# Shaping a minibinder against a Sphingosinicella head-tail adaptor protein

This site on the head-tail adaptor protein from Sphingosinicella mixes two kinds of chemistry. A tryptophan and a run of nonpolar residues lie among arginines, a lysine and a glutamate, spread over strands and loops. A binder has to cover the greasy part without stranding charges or backbone groups away from water.

Target sequence: MSGEMAGALKERIAIGVSGAGDAAGAAGDPVFGVPVWASVESEPPAMGARGERLAAPARYTIVMRGEASAKVGDRLQWRGERLTVIAVTRDPLRPDRILLRAEARP

Starting minibinder, 91 residues: SKILKEIDKQIKERKKKKKELKEKYGDIKFSPVYGMSGSEYLKKIIKFLEELKEMVENGEVTDEEGEEMLNMVKEEMKKALDSMRKEIEAQ

Co-folded model of the target and the binder:
């Protein structure tokens, strides 16, 4: 029996390419590629310095395989939600994974 | 395990189909598969199946989870192939 449940990459996320349009330089809707395997976890909501709950978009911690090509500002589509990558972290000791933070932005 | 054998079978079938689509349609690009040719699309599908195999082998997913993920890819691919065929027929 495997006791390993955490970090399973069983979600599918499509990564968009910003500015893919060519005519008239339209930087509009992204073109999404074939979805990749990923894990997705919700982050707790933000709190202000006085302990109040901030009205902030939902944020997610996302893990993908290390070959995934995602950068800050990239658009993602996950389960009908549009997200924007706000941080990318790569641990040089674990090159087989890439960690993203993403924020819900319709 | 049985899921690993099924994944291997699907990989082999998709490699054969990839060659067939390359021969039949060449580099024709299809909108239902993100502006790729049929062979380029199947190359991506094969990569995702190989990744799924590794995840099952490494215990990152259970056999049951692997079966669900395999079925998801099979359904995505079936719709994409059907849509590519319809695009050709509309020309």
């Amino acid at each position: 029996m495997s006791g390993e449940m955490a970090g399973a990459l069983k979600e599918r996320i499509a990564i968009g390419v910003s500015g893919a349009g060519d005519a008239a330089g339209a930087a509009g809707d992204p073109v999404f590629g074939v979805p990749v395997w990923a894990s997705v976890e919700s982050e707790p909501p933000a709190m202000g310095a006085r302990g109040e709950r901030l009205a902030a978009p939902a944020r997610y911690t996302i893990v993908m395989r290390g070959e995934a090509s995602a950068k800050v500002g990239d658009r993602l589509q996950w389960r009908g939600e549009r997200l924007t990558v706000i941080a990318v972290t790569r641990d040089p000791l674990r090159p087989d994974r890439i960690l993203l933070r993403a924020e819900a932005r319709p | 395990s049985k899921i690993l054998k099924e994944i291997d079978k699907q990989i082999k079938e998709r490699k054969k189909k990839k060659k067939e689509l390359k021969e039949k349609y060449g580099d024709i690009k299809f909108s239902p598969v993100y502006g790729m040719s049929g062979s380029e699309y199947l190359k991506k599908i094969i990569k995702f199946l190989e990744e799924l195999k590794e995840m099952v082998e490494n215990g990152e997913v259970t056999d049951e989870e692997g079966e669900e993920m395999l079925n998801m890819v099979k359904e995505e691919m079936k719709k994409a192939l059907d849509s590519m065929r319809k695009e050709i027929e509309a020309q």

All structures here are computed rather than measured, as is every verdict on whether binding strengthens, weakens or holds. Each variant is built on the best design so far, called the template. Substitutions are always in the binder, and target residues are labelled as such.

## 1. F48K+M55K

Both positions are on helix 2. F48 lies across target V34, P35, V36 and W37, with a backbone hydrogen bond to the last, while M55 touches target L9 and W37. Predicted affinity is lower, and the variant has no reliable pose. Two charges probably suit this nonpolar patch poorly, though their effects cannot be separated.

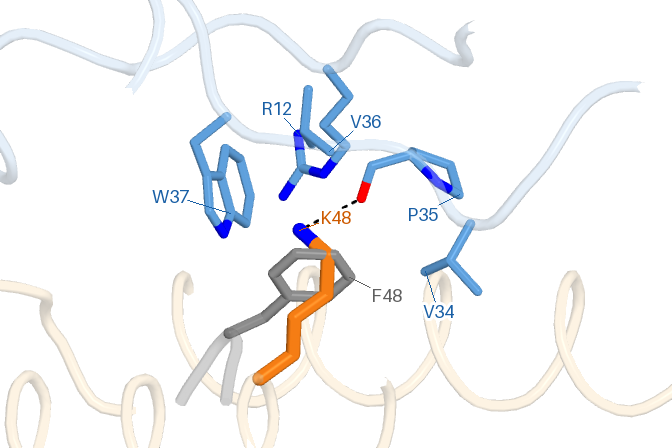
F48K beside target R12 and V34 to W37, with the old side chain gray, the new one orange and target residues blue. Only one of the repeated predictions is pictured each time, with dashes for its possible hydrogen bonds; some don't hold up in repeat predictions, and the text doesn't count them.

## 2. E76F

E76, on helix 3, forms a salt bridge with target R12. The variant scores below the template. Its placement is uncertain, but a phenyl ring cannot keep the ion pair, which is the likely cost.

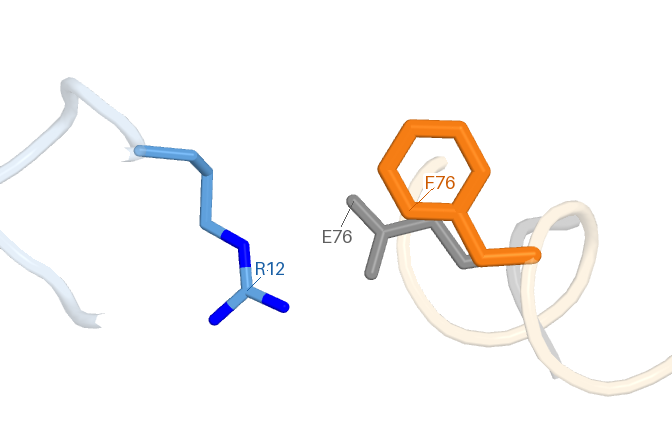
E76F overlaid on the template's pose, beside target R12.

## 3. L81M

L81 is on helix 3 and has no persistent contact with the target. The result is a large predicted gain, and the variant becomes the template. M81 makes no lasting contact either, yet binder M36 now reaches target V34, and binder F48 and E76 both lean on target R12. The more flexible methionine may let the helices settle differently, an indirect effect that the contacts cannot establish.

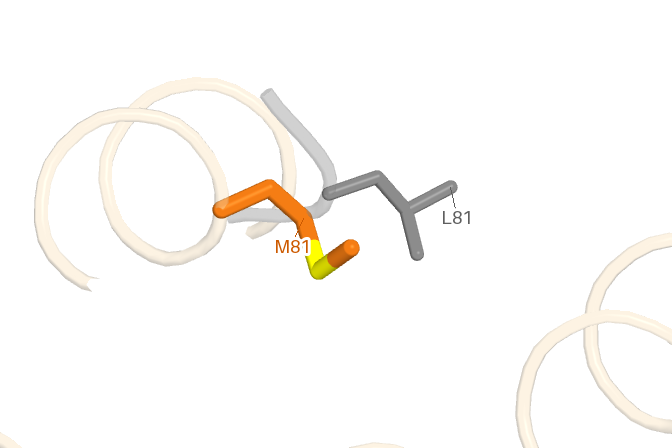
L81M, with no target residue near enough to draw.

## 4. K44D

K44, on helix 2, rests against target V34. Reversing its charge comes out ahead in the prediction and is carried forward. D44 only grazes the valine. Elsewhere, binder V61 meets target K10 and binder E76 meets target P35, while binder M36 loosens from target V34 and binder E60 loses its salt bridge to target R97. An acid plausibly suits this largely basic site better, even without a direct partner.

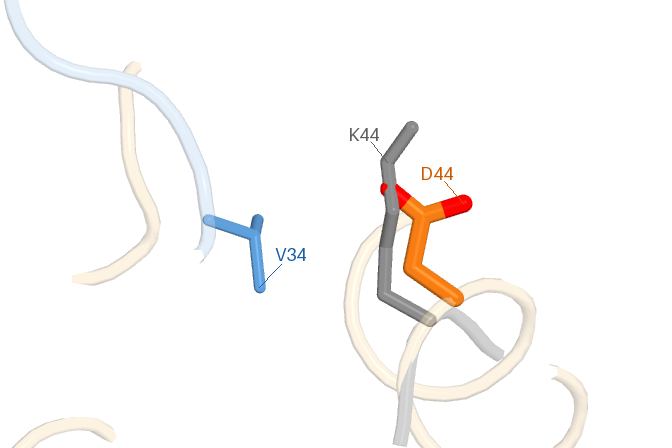
K44D next to target V34.

## 5. M36W

M36 sits in a loop and now just brushes target V34. With tryptophan there, predicted affinity is much lower. No dependable complex emerges, perhaps because the rigid indole does not fit where methionine could bend.

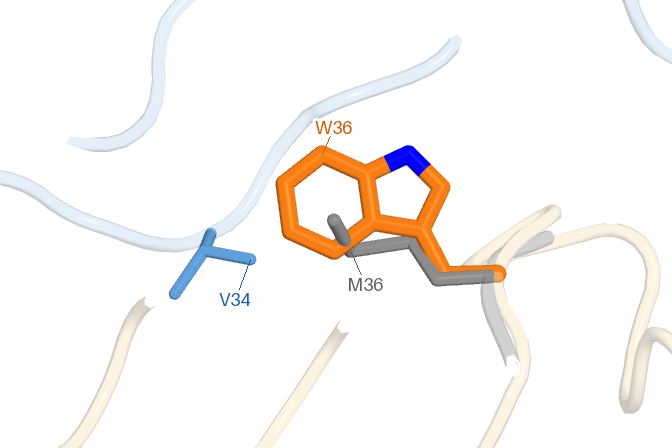
M36W placed on the template's pose, near target V34.

## 6. E51K

E51, on helix 2, lies against target W37 and R65 and forms a salt bridge with the arginine, but it is also close to the like charge of target E67. Lysine scores far below the template, with no trustworthy pose. Trading attraction to target R65 for repulsion probably outweighs anything the nearby glutamate offers.

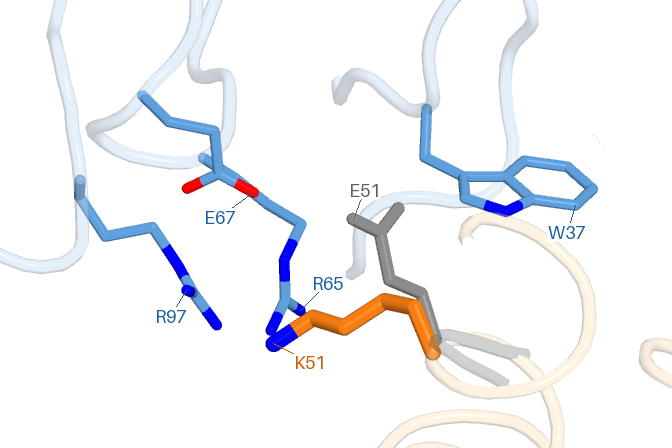
E51K overlaid on the template's pose, among target W37, R65, E67 and R97.

## 7. E54A+E76H

E54, on helix 2, pairs with target R65. E76 pairs with target R12 and also touches target P35. Together the substitutions give a large predicted loss, and the binding mode is unresolved. Removing an acid from each arginine is the likely cause, though neither share is isolated.

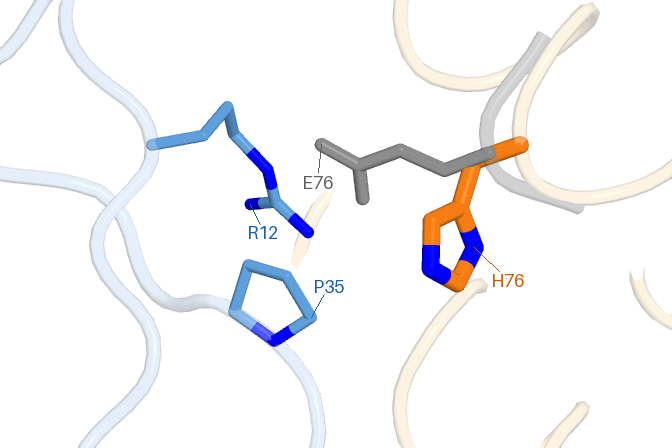
E76H set on the template's pose, with target R12 and P35.

## 8. M72Y

M72, on helix 3, lies along target R12. Tyrosine comes out far behind in the prediction. Without a reliable pose the reason is a guess, but a stiff ring could crowd the arginine where it pairs with binder E76.

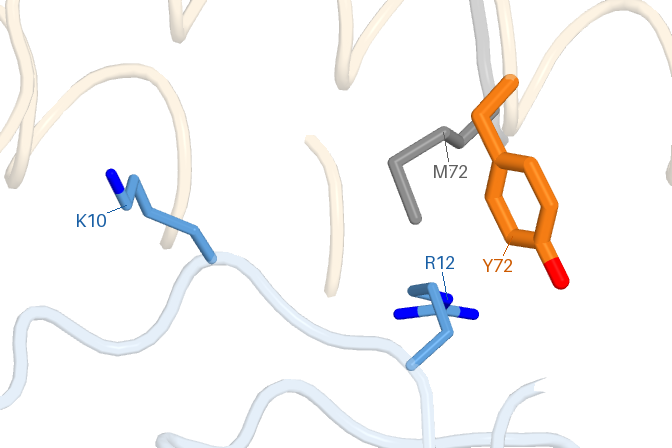
M72Y overlaid on the template's pose, near target K10 and R12.

## 9. E51W

An indole replaces the glutamate that touches target W37 and pairs with target R65. Predicted affinity is much lower, and the binder cannot be placed with confidence. Tryptophan can stack on arginine, but here that apparently does not make up for the missing charge.

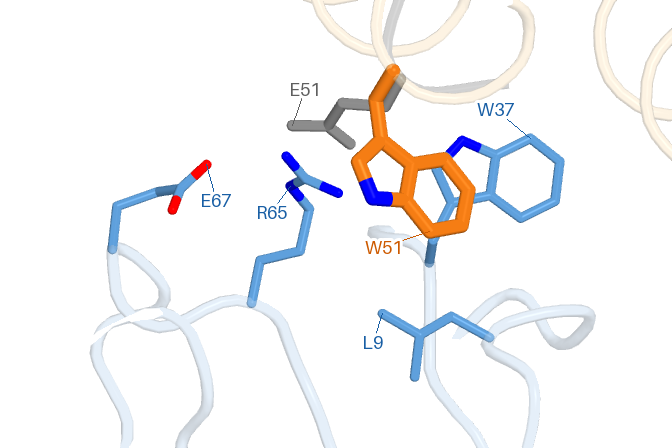
E51W placed on the template's pose, with target L9, W37, R65 and E67.

## 10. E51Q

Glutamine keeps the shape of E51 while removing the charge that faces target R65 and E67. The predicted loss is large. Q51 hydrogen bonds to target E67 but gives up target W37 and R65. Binder E60 picks up that arginine and some loop contacts appear, while packing on target K10 and R12 thins. With three different replacements behind the template, the negative charge itself seems to matter at position 51.

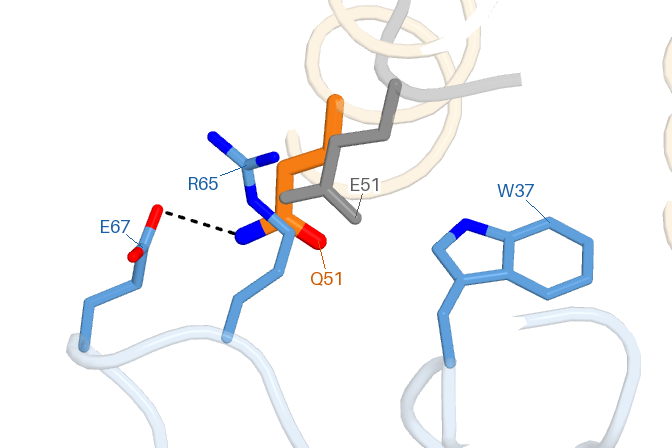
E51Q among target W37, R65 and E67.

## 11. Y41H

Y41, on helix 2, covers target V34. The histidine variant scores far below the template. H41 still touches the valine, binder V61 leaves target K10, and binder E60 regains target R97. These contacts do not explain so large a drop, although a smaller, more polar ring may shield the valine less well.

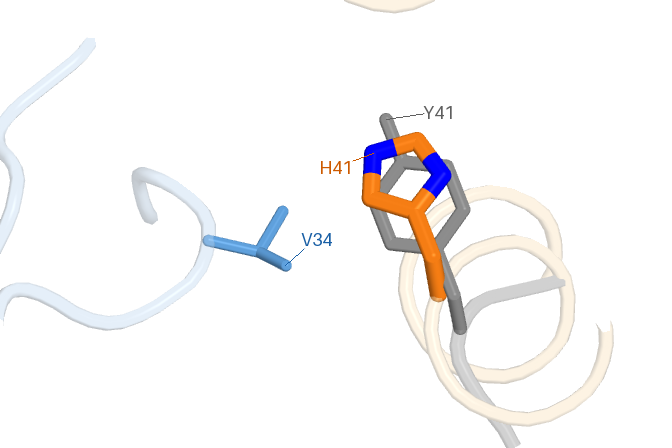
Y41H against target V34.

## 12. V61W+V73F

V61, in a loop, touches target K10, and V73, on helix 3, touches target W37. Enlarging both brings a large predicted loss and leaves no well-defined complex. Overpacking is the simplest reading, and either ring could be responsible.

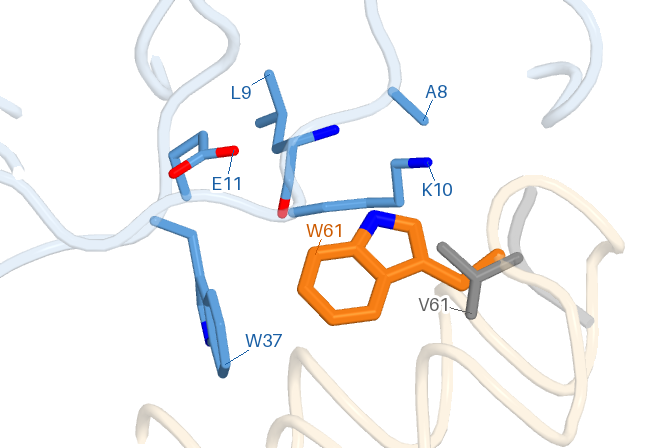
V61W overlaid on the template's pose, beside target A8 to E11 and W37.

## 13. Y34T+F48Q

The binder's loop residue Y34 lies on target G33 and V34. F48 spans target R12 and V34 to W37. Predicted affinity is higher, and both substitutions enter the template.

T34 only skims target V31, F32 and G33. Q48 stays against target R12 and V36, keeps the existing backbone hydrogen bond, and adds hydrogen bonds to target R12 and the main chain of target W37. Binder E60 recovers target R97, while binder E51 and M55 lose touch with target W37 and L9, respectively. The amide may satisfy polar groups that phenylalanine merely covers, but T34 could share the credit.

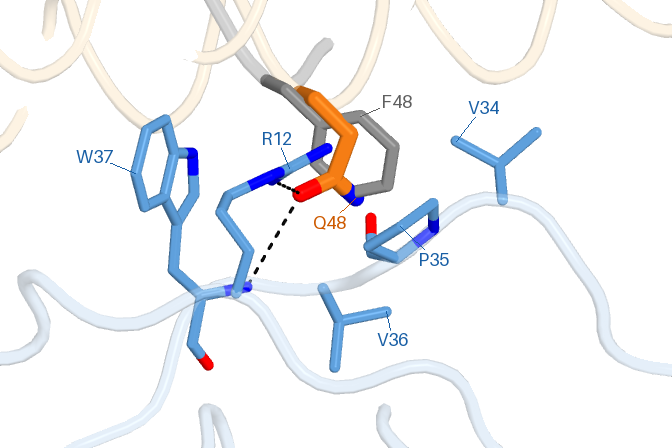
F48Q with target R12 and V34 to W37.

## 14. Q48W+T62L

Q48 hydrogen bonds to target R12 and W37, whereas T62, in a loop, has no stable target contact. The pair comes out far behind in the prediction, with no credible pose. Swapping the amide for a bulky ring probably disrupts those bonds, though leucine might also disturb the loop.

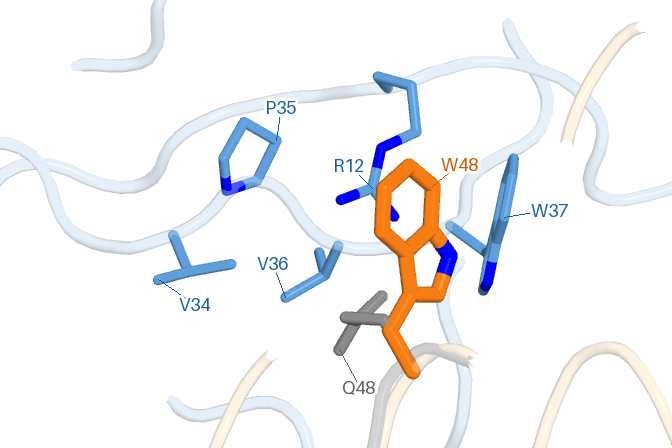
Q48W set on the template's pose, with target R12 and V34 to W37.

## 15. K47L

K47, on helix 2, rests on target E67 without forming a salt bridge. Predicted affinity is essentially unchanged, so the template keeps its lysine. L47 has no consistent contact with the target, which suggests that this one contributes little.

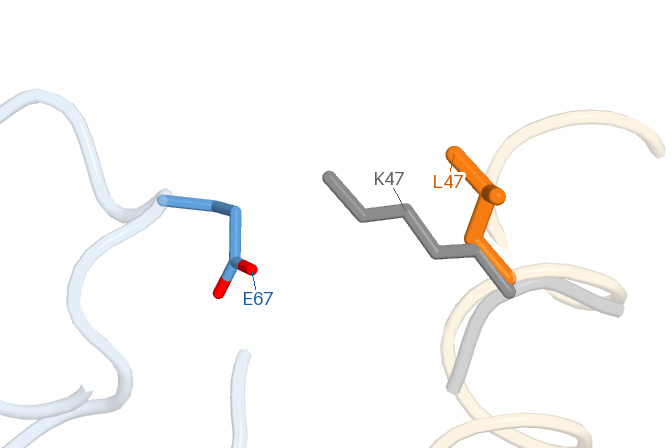
K47L near target E67.

## 16. Q48R+M69V

Q48 links target R12 to the backbone of target W37, and M69, on helix 3, lies against target K10 and W37. The variant scores far below the template and cannot be positioned reliably. Arginine would bring a positive charge next to target R12, and valine may be too short to replace methionine's packing. Either could account for the drop.

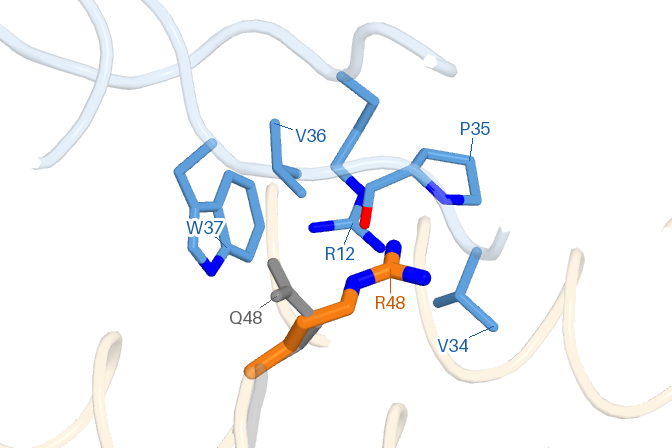
Q48R overlaid on the template's pose, beside target R12 and V34 to W37.

## 17. D44G+E65Y

In this template D44 sits against target V34, while binder E65, on helix 3, packs and pairs with target K10. The outcome is a predicted loss. G44 hardly reaches the valine, and Y65 contacts target M5 instead of the lysine. Binder V61 also loses target K10, though binder M36 gains target G33. The broken salt bridge and glycine's tendency to weaken helices are both plausible causes.

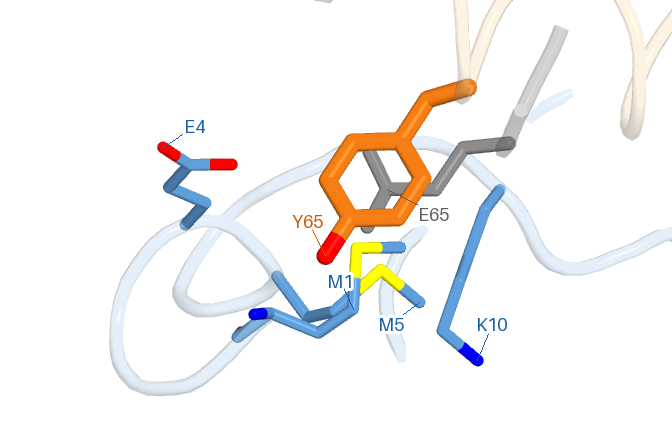
E65Y with target M1, E4, M5 and K10.

## 18. V33E+Q48E

Binder V33, in a loop, lightly touches target V31 and F32, and Q48 holds target R12, V36 and W37. The variant comes out about level in the prediction, and the template stays. E33 remains peripheral. E48 keeps the packing and backbone bonds, forms a salt bridge with target R12 and adds a hydrogen bond to target W37. The cost of desolvating a carboxylate may cancel these gains, or the two substitutions may offset each other.

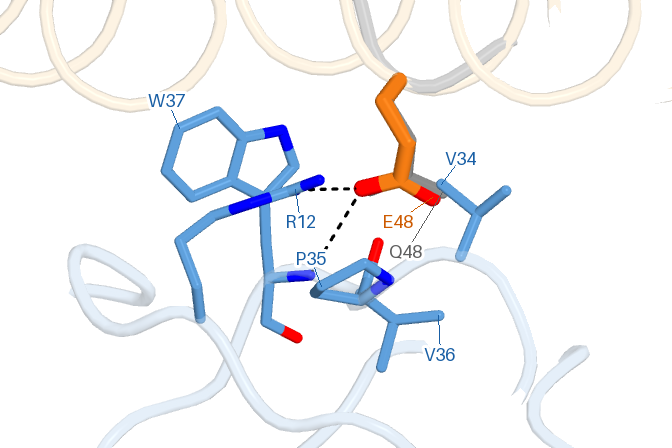
Q48E with target R12 and V34 to W37.

## The best design and what the site favors

The best design is variant 13, which carries Y34T+K44D+F48Q+L81M and has a much higher predicted affinity than the start. Its interface is modelled with confidence.

Final sequence: SKILKEIDKQIKERKKKKKELKEKYGDIKFSPVTGMSGSEYLKDIIKQLEELKEMVENGEVTDEEGEEMLNMVKEEMKKAMDSMRKEIEAQ

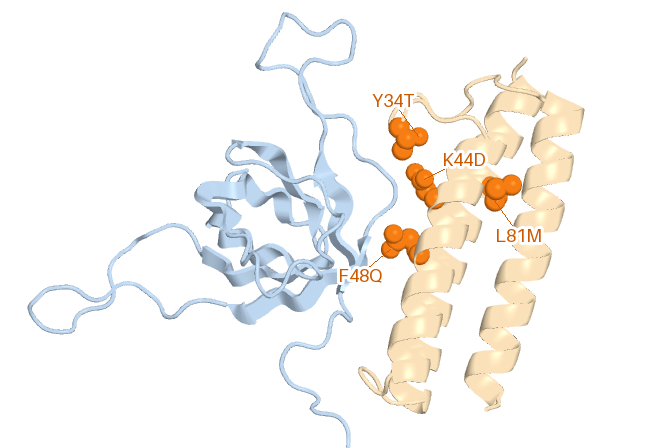
The final complex, with the target pale blue, the binder pale orange and side chains that differ from the start as orange spheres.

The predictions favor a nonpolar center ringed by acids. Binder L52, M55, M69 and V73 surround target W37, while binder M36, Y41, D44 and I45 gather around target V34. Binder V61 and M72 lie against target K10 and R12, respectively. Aliphatic side chains suit most of this packing, with tyrosine preferred over histidine at 41. Away from the interface, methionine is strongly favored over leucine at 81.

Around the rim, binder E51 and E54 pair with target R65, binder E76 with target R12, binder E65 with target K10, and binder E60, less consistently, with target R97. Single substitutions support the acids at 51 and 76, and aspartate over lysine at 44. At position 48 the predictions favor glutamine or glutamate, able to bond to both target R12 and the W37 backbone, although this position is never changed alone. Position 47 looks tolerant.

The predictions argue against neutralizing the paired acids, against positive charge or tryptophan at 48, and against new aromatic bulk at 36, at 72, or at 61 and 73 together.